# Mutating a nanobody against CheD

The target is the chemoreceptor glutamine deamidase CheD: MSTTEAVVIKVGIADVKIARFPDTIRTSGLGSCVGLVLYDKEKQTAGLVHVMLPDSTLSKTAELNRAKYADTAVQTTIDMLIEAGCRKFALKAKLAGGSEMFKFKSTNDLMKIGPRNVLAIKEQLSLFNIPIISEDTGGSSGRTIEFEPKSCMLHIRTVKQGEKTI

The starting nanobody, numbered sequentially, is: EVKLVESGGGLVQPGGSLRLSCAASGSISSLDDMGWYRQTPGKQRDLVADIFDNGIAYYGDSVKGRFTISRDNTKNTVYLQMNSLKPEDTAVYYCYGDTFRGPEYWGQGTQVTVSS

Co-folded model of the target and the binder:
Amino acid sequence: MSTTEAVVIKVGIADVKIARFPDTIRTSGLGSCVGLVLYDKEKQTAGLVHVMLPDSTLSKTAELNRAKYADTAVQTTIDMLIEAGCRKFALKAKLAGGSEMFKFKSTNDLMKIGPRNVLAIKEQLSLFNIPIISEDTGGSSGRTIEFEPKSCMLHIRTVKQGEKTI
Amino acid sequence: EVKLVESGGGLVQPGGSLRLSCAASGSISSLDDMGWYRQTPGKQRDLVADIFDNGIAYYGDSVKGRFTISRDNTKNTVYLQMNSLKPEDTAVYYCYGDTFRGPEYWGQGTQVTVSS
Repeated sequence: MSTTEAVVIKVGIADVKIARFPDTIRTSGLGSCVGLVLYDKEKQTAGLVHVMLPDSTLSKTAELNRAKYADTAVQTTIDMLIEAGCRKFALKAKLAGGSEMFKFKSTNDLMKIGPRNVLAIKEQLSLFNIPIISEDTGGSSGRTIEFEPKSCMLHIRTVKQGEKTI
Repeated sequence: EVKLVESGGGLVQPGGSLRLSCAASGSISSLDDMGWYRQTPGKQRDLVADIFDNGIAYYGDSVKGRFTISRDNTKNTVYLQMNSLKPEDTAVYYCYGDTFRGPEYWGQGTQVTVSS
């Protein structure tokens, strides 16, 4: 009987990837960005997307990075999970990030990208009827998160605030 | 086990600049973020700057716009460029490295003194 060695799949800024047990999936440097996990517990499969901006209409290029924007990233992650054999009706969400990191340029709420990213992702999840099981959003510190498809636990390390699991 | 070695501290006049370096060695593949904290006597360590392996950086409010952190993953070294230094920046600066779900590591500290 051979042993399969688990790897940590790393997801970069404005990117999305899929992991299956025994692998885990991680993204780091979440400030105003949001890390969104969509997962199917019975299939032990998850997608993690590192979302930067709330709305793809802000794109100035003809070639759209669908992982970068909340309104395209949720759909894209769902599509990738379905192609990987997951069941749309079973998908659940966990998310983290959305800190208020850039107060030095403005004093009004329209410039707070973090909370806007969180809201936009939640609106997309509601549109697709995907329940949010847990979240760790807001605050003012950077985060690294890692999801384990078998346990469905999201491990979170927040700068200056230590670790938690949701 | 990770070891962190700081260098670059010293005495500088207000408005001056210093560049701190911190070299990491040992089991460095386990590090997630690295950065700098500073401490004045009788106070807790305050975050100065933090940088992740993907280059995303965060700064304490009192140093934004004046300090820049950078990371060279090929040399496993972080740098703190400190510009427009003020007397209130006087502190011991500690290099910091943290692992995801593991121990944190600290350097021995380097004194920065800003005095006219």

All structures and binding effects here are computational predictions, not measurements.

1. The predicted effect of the nanobody mutations D50Y and F100V on binding is negative. In the starting design, CDR2's D50 only grazes target V159, while CDR3's F100 lies against target R26, T144, I145, E146, H155 and R157. Valine probably cannot cover that stretch of strands, but the variant has no reliable pose, and either mutation could contribute.

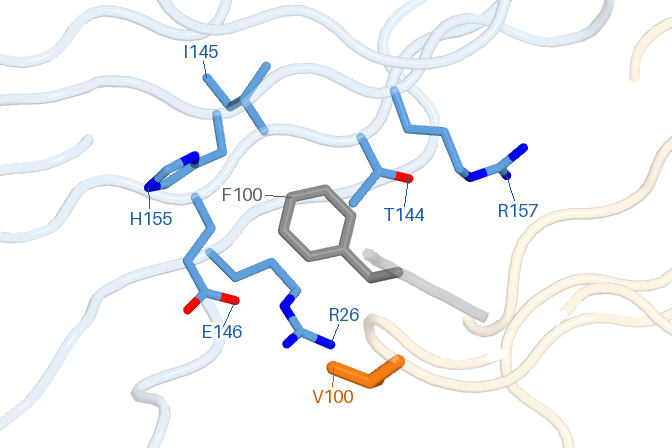
F100V is overlaid on the earlier pose near target R26, T144, E146 and R157, with the old side chain gray, the new one orange and target residues blue. Only one of the repeated predictions is pictured each time, with dashes for its possible hydrogen bonds; only those that persist from model to model count as bonds in the text.

2. F52S with D98F probably makes a far worse binder. CDR2's F52 normally rests on target S28, G29 and V159, and CDR3's D98 forms a salt bridge with target R157. The pair removes both a ring and a charge partner, though without a dependable model of the complex we cannot say which matters.

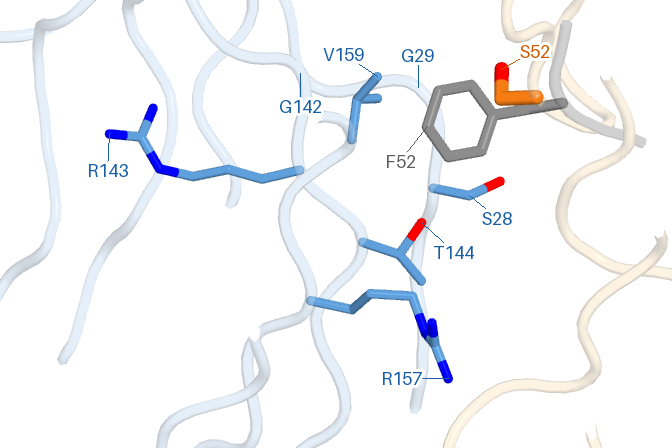
F52S is shown with target S28, G29 and V159.

3. F52L and Y58I sharply weaken predicted affinity. The incumbent's Y58, in CDR2, hydrogen bonds to the backbone of target G29 and G31 and contacts G31, M101 and G142. The variant cannot be placed with confidence. Both replacements are hydrophobic, so that property alone seems insufficient; a flat ring at 52 may better suit the exposed backbone around target G29.

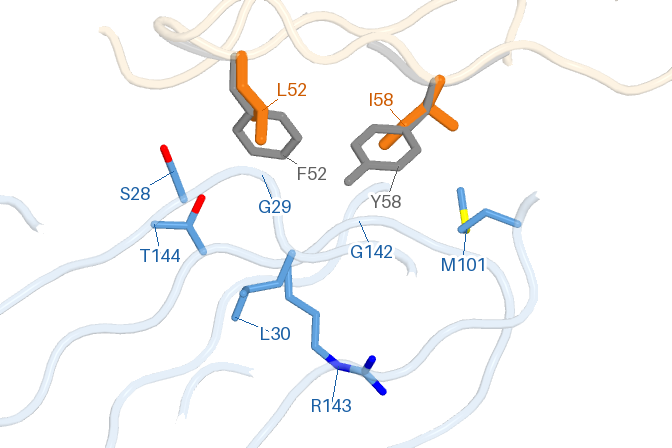
Y58I and F52L are overlaid on the earlier pose near target S28, G29, M101 and G142.

4. Against the incumbent, I56P with D98T likely wins on binding. Proline keeps the isoleucine's contacts with target I13 and G29 and may stiffen CDR2. Threonine stays against target R157, trading the salt bridge for a hydrogen bond. The nanobody's F52 gains target G142 and R143, while its Y58 loses the bond to G29. Both mutations carry forward, with their separate contributions unresolved.

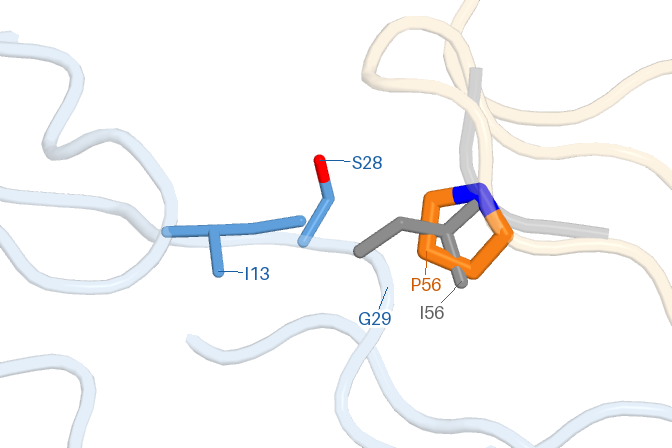
I56P is shown with target I13, S28 and G29.

5. Given S29Y and F52Y, the variant is expected to fall far short of the incumbent. Position 29, in CDR1, makes no steady contact before or after. Y52 keeps target G29 and G142 and hydrogen bonds to the latter's backbone, but loses S28, R143 and V159. I suspect the hydroxyl shifts the ring from its seat. New hydrogen bonds from the nanobody's Y58 and R101 do not compensate.

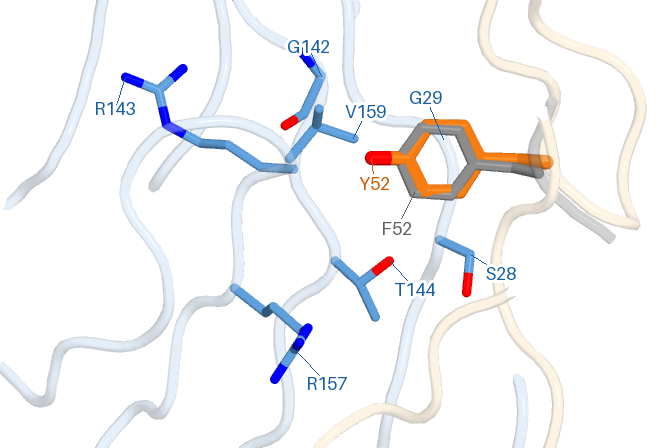
F52Y is shown with target S28, G29, G142, R143 and V159.

6. The modelled effect of Y58R and F100M is strongly negative, and no trustworthy pose emerges. Arginine puts a charge where Y58 meets target G31, M101 and G142, all uncharged. Methionine keeps position 100 hydrophobic, but its flexible chain may be a poor substitute for a broad ring across the target's strands.

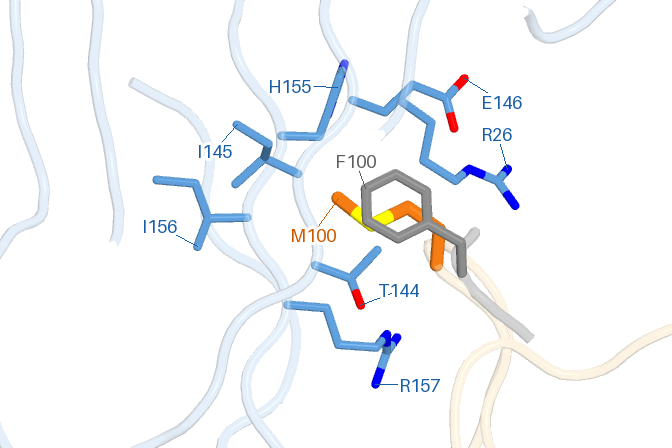
F100M is shown with target R26, T144, E146, H155 and R157.

7. D33Y with F52L is probably a much poorer binder. CDR1's D33 is only marginally in contact with target R157 and V159, whereas F52 now spans target S28, G29, G142, R143 and V159. The binding mode becomes uncertain. Leucine at 52 has now accompanied a large loss with different partners, which points toward the missing ring, although Y33 could also crowd the site.

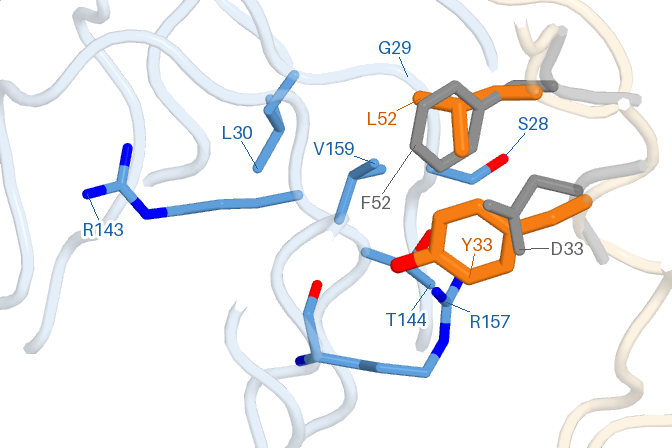
F52L and D33Y are overlaid on the earlier pose near target S28, G29, R157 and V159.

8. N54Y and R101F greatly reduce predicted affinity. CDR2's N54 touches target I13 and hydrogen bonds to S28, including its backbone. CDR3's R101 pairs with target E148 and leans on H155. Bulky rings are unlikely to reproduce these polar interactions, but with no credible pose, neither mutation can be singled out.

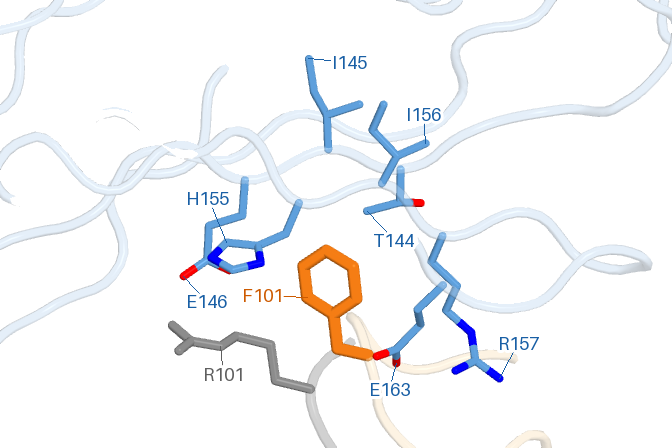
R101F is shown with target E146, H155, R157 and E163.

9. Against the incumbent, D33Q with F100H likely loses by a wide margin. Glutamine removes a negative charge near target R157. Histidine keeps a ring at 100, but a smaller, more polar one, which may fit less well against the carbon portions of target R26, E146 and R157. That remains an inference, since the complex is not confidently modelled.

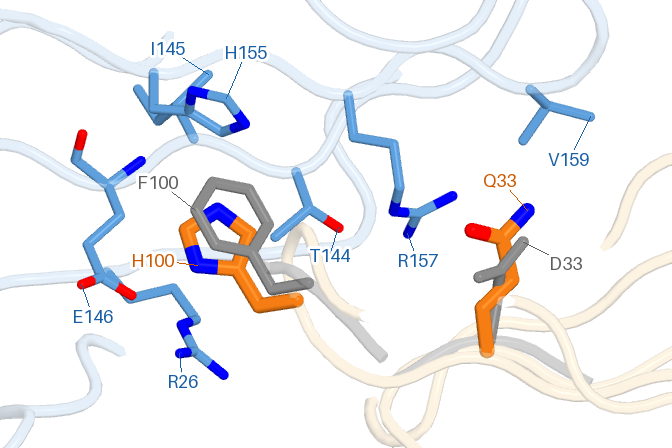
F100H and D33Q are overlaid on the earlier pose near target R26, E146, R157 and V159.

10. With D33Q and F100D, predicted binding falls far below the incumbent's. Aspartate might seem a natural partner for target R26 and R157, but it surrenders the ring's surface and would sit near target E146. Again the pose is unresolved, and D33Q, shared with the previous step, may bear some of the cost.

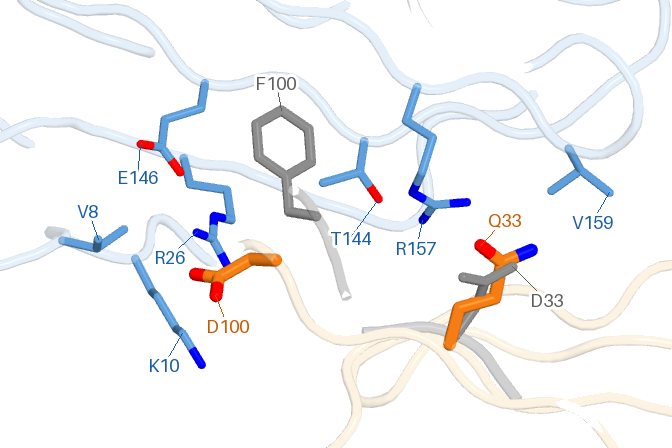
F100D and D33Q are overlaid on the earlier pose near target R26, T144, E146 and R157.

11. Y58L and F100S have a large negative effect on computed binding. Leucine cannot make the tyrosine's hydrogen bond to target G31, and serine would leave most of the patch beneath F100 uncovered. No convincing pose is found, but the run of losses involving position 100 makes serine the likelier cause.

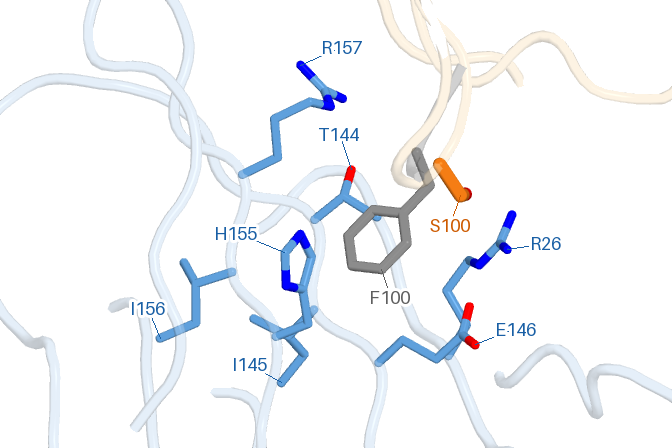
F100S is overlaid on the earlier pose near target R26, T144, E146, H155 and R157.

12. P56Y with R101H probably gives a worse binder. Y56 keeps target G29 but leaves I13 for G31 and M101, apparently intruding on the nanobody's own Y58, which loses its G31 bond and G142 contact. H101 stays against target H155 and exchanges the E148 salt bridge for a hydrogen bond to E163. Either rearrangement could explain the loss.

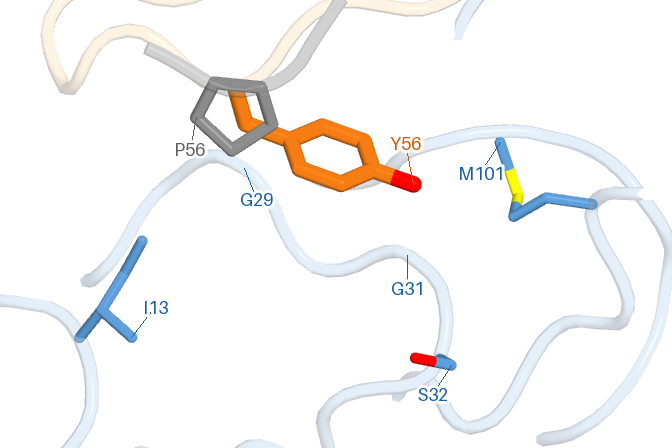
P56Y is shown with target I13, G29, G31 and M101.

13. F100L and R101Y are predicted to weaken affinity severely, and the variant has no well-defined pose. Leucine offers bulk without the flat face that F100 presents to the target's strands, while tyrosine gives up the charge pairing with target E148. This step alone cannot separate the two.

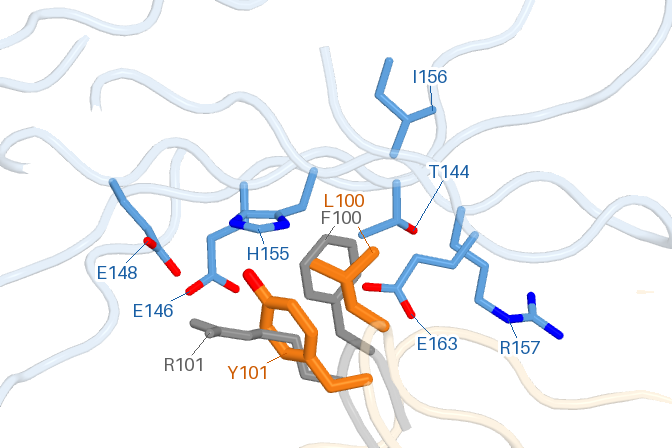
F100L and R101Y are shown with target T144, E146, E148, H155 and R157.

14. Against the incumbent, D50Y with R101Y likely comes out ahead. Y50 keeps the contact with target V159. Y101 gives up target E148 but lies against H155 and E146, hydrogen bonding to the latter. The nanobody's D32 leaves target T144 for a salt bridge with R26, and its Y58 gains V159 while losing the G31 bond. Both mutations carry forward. Each previously lost alongside an F100 replacement, which further implicates that position in steps 1 and 13.

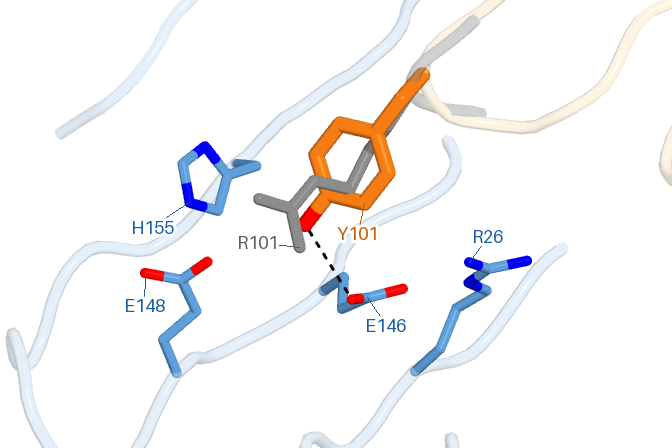
R101Y is shown with target R26, E146, E148 and H155.

15. Given Y50H and Y58V, the variant is expected to surpass the incumbent. H50 still meets target V159. V58 keeps target M101 while dropping the tyrosine's contacts with V159 and K160, and the nanobody's F100 gains a backbone hydrogen bond to target R157. Smaller side chains may let the nanobody settle better. Both carry forward, and the tyrosine at 58 is evidently dispensable in this background.

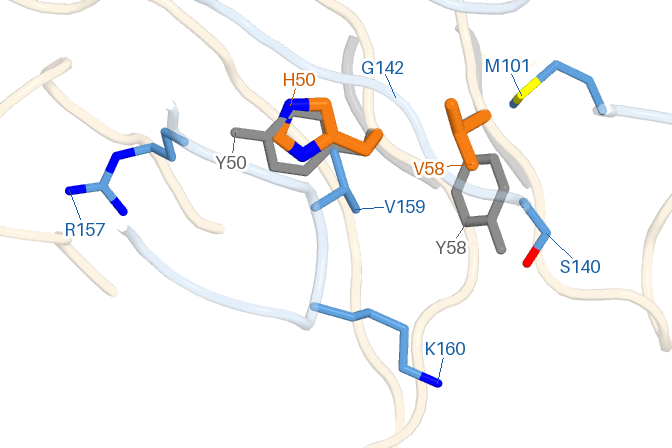
Y58V and Y50H are shown with target M101, G142, V159 and K160.

16. The predicted effect of the reversions H50D and Y101R is about neutral. D50 retains target V159, and R101 swaps E146 for the E148 salt bridge and a hydrogen bond to H155. The nanobody's D32 returns to target T144, losing its salt bridges with K10 and R26. Its T98 regains contact with target R157 as F100 loses its backbone bond there. The trades appear to balance, and the incumbent stays.

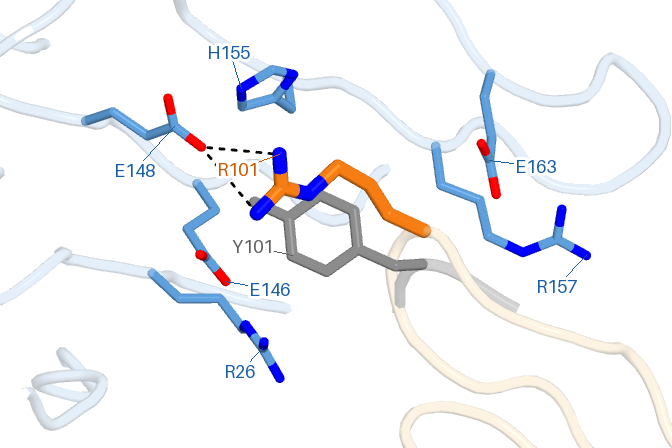
Y101R is shown with target E146, E148 and H155.

17. P56I with V58T probably leaves binding much as it is. I56 touches target I13 and G29 just as proline does, and threonine, similar in shape to valine, keeps target M101. The nanobody's Y37 picks up target K160, while its D32 loses K10 and its F52 loses R143. Proline does not seem essential, but the incumbent is retained.

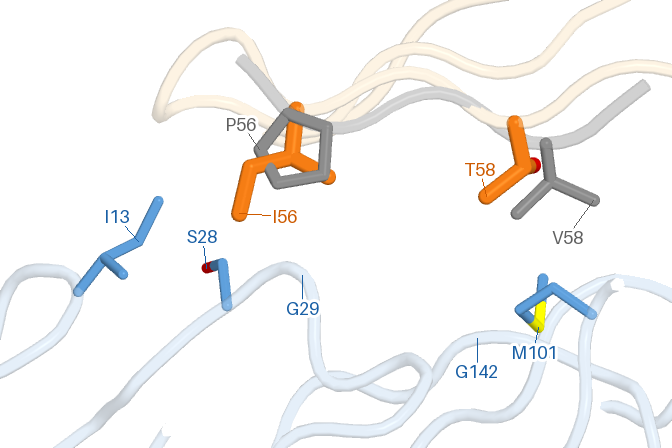
P56I and V58T are shown with target I13, G29 and M101.

The best design comes from step 15 and carries D50H, I56P, Y58V, D98T and R101Y. It has a confidently modelled interface and is predicted to bind far better than the start: EVKLVESGGGLVQPGGSLRLSCAASGSISSLDDMGWYRQTPGKQRDLVAHIFDNGPAVYGDSVKGRFTISRDNTKNTVYLQMNSLKPEDTAVYYCYGTTFYGPEYWGQGTQVTVSS

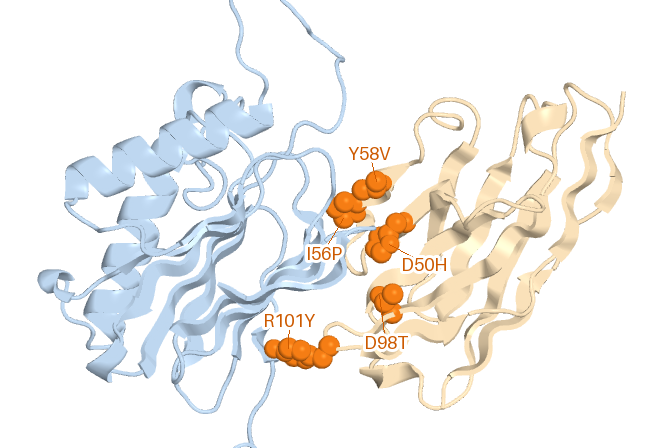
The final complex is shown with the target pale blue, the nanobody pale orange and side chains that differ from the start as orange spheres.

Above all, the predictions favor phenylalanine at nanobody positions 52 and 100. F52 covers target S28, G29, G142, R143 and V159, and F100 lies across the strands bearing R26, T144, E146, H155 and R157. Every variant replacing either ring is predicted to lose, although each also carries a second mutation.

Around these rings, the modelled interface pairs the nanobody's acidic residues with the target's basic ones: D32 with K10 and R26, D53 with K10, E104 with R157, and framework D46 with K160. The nanobody's D53 and N54 also hydrogen bond to target S28, and its K64 to the backbone of target M101.

Other nanobody positions allow more choice. The predictions favor proline or isoleucine at 56 against target I13 and G29, and compact valine or threonine at 58 against target M101. Position 50 accepts aspartate, tyrosine or histidine beside target V159, and 98 needs no charge. At 101, tyrosine or arginine can lie against target H155 while reaching a nearby glutamate. On this evidence, avoid replacing either phenylalanine, even conservatively, and be wary of bulky rings at 54 and 56.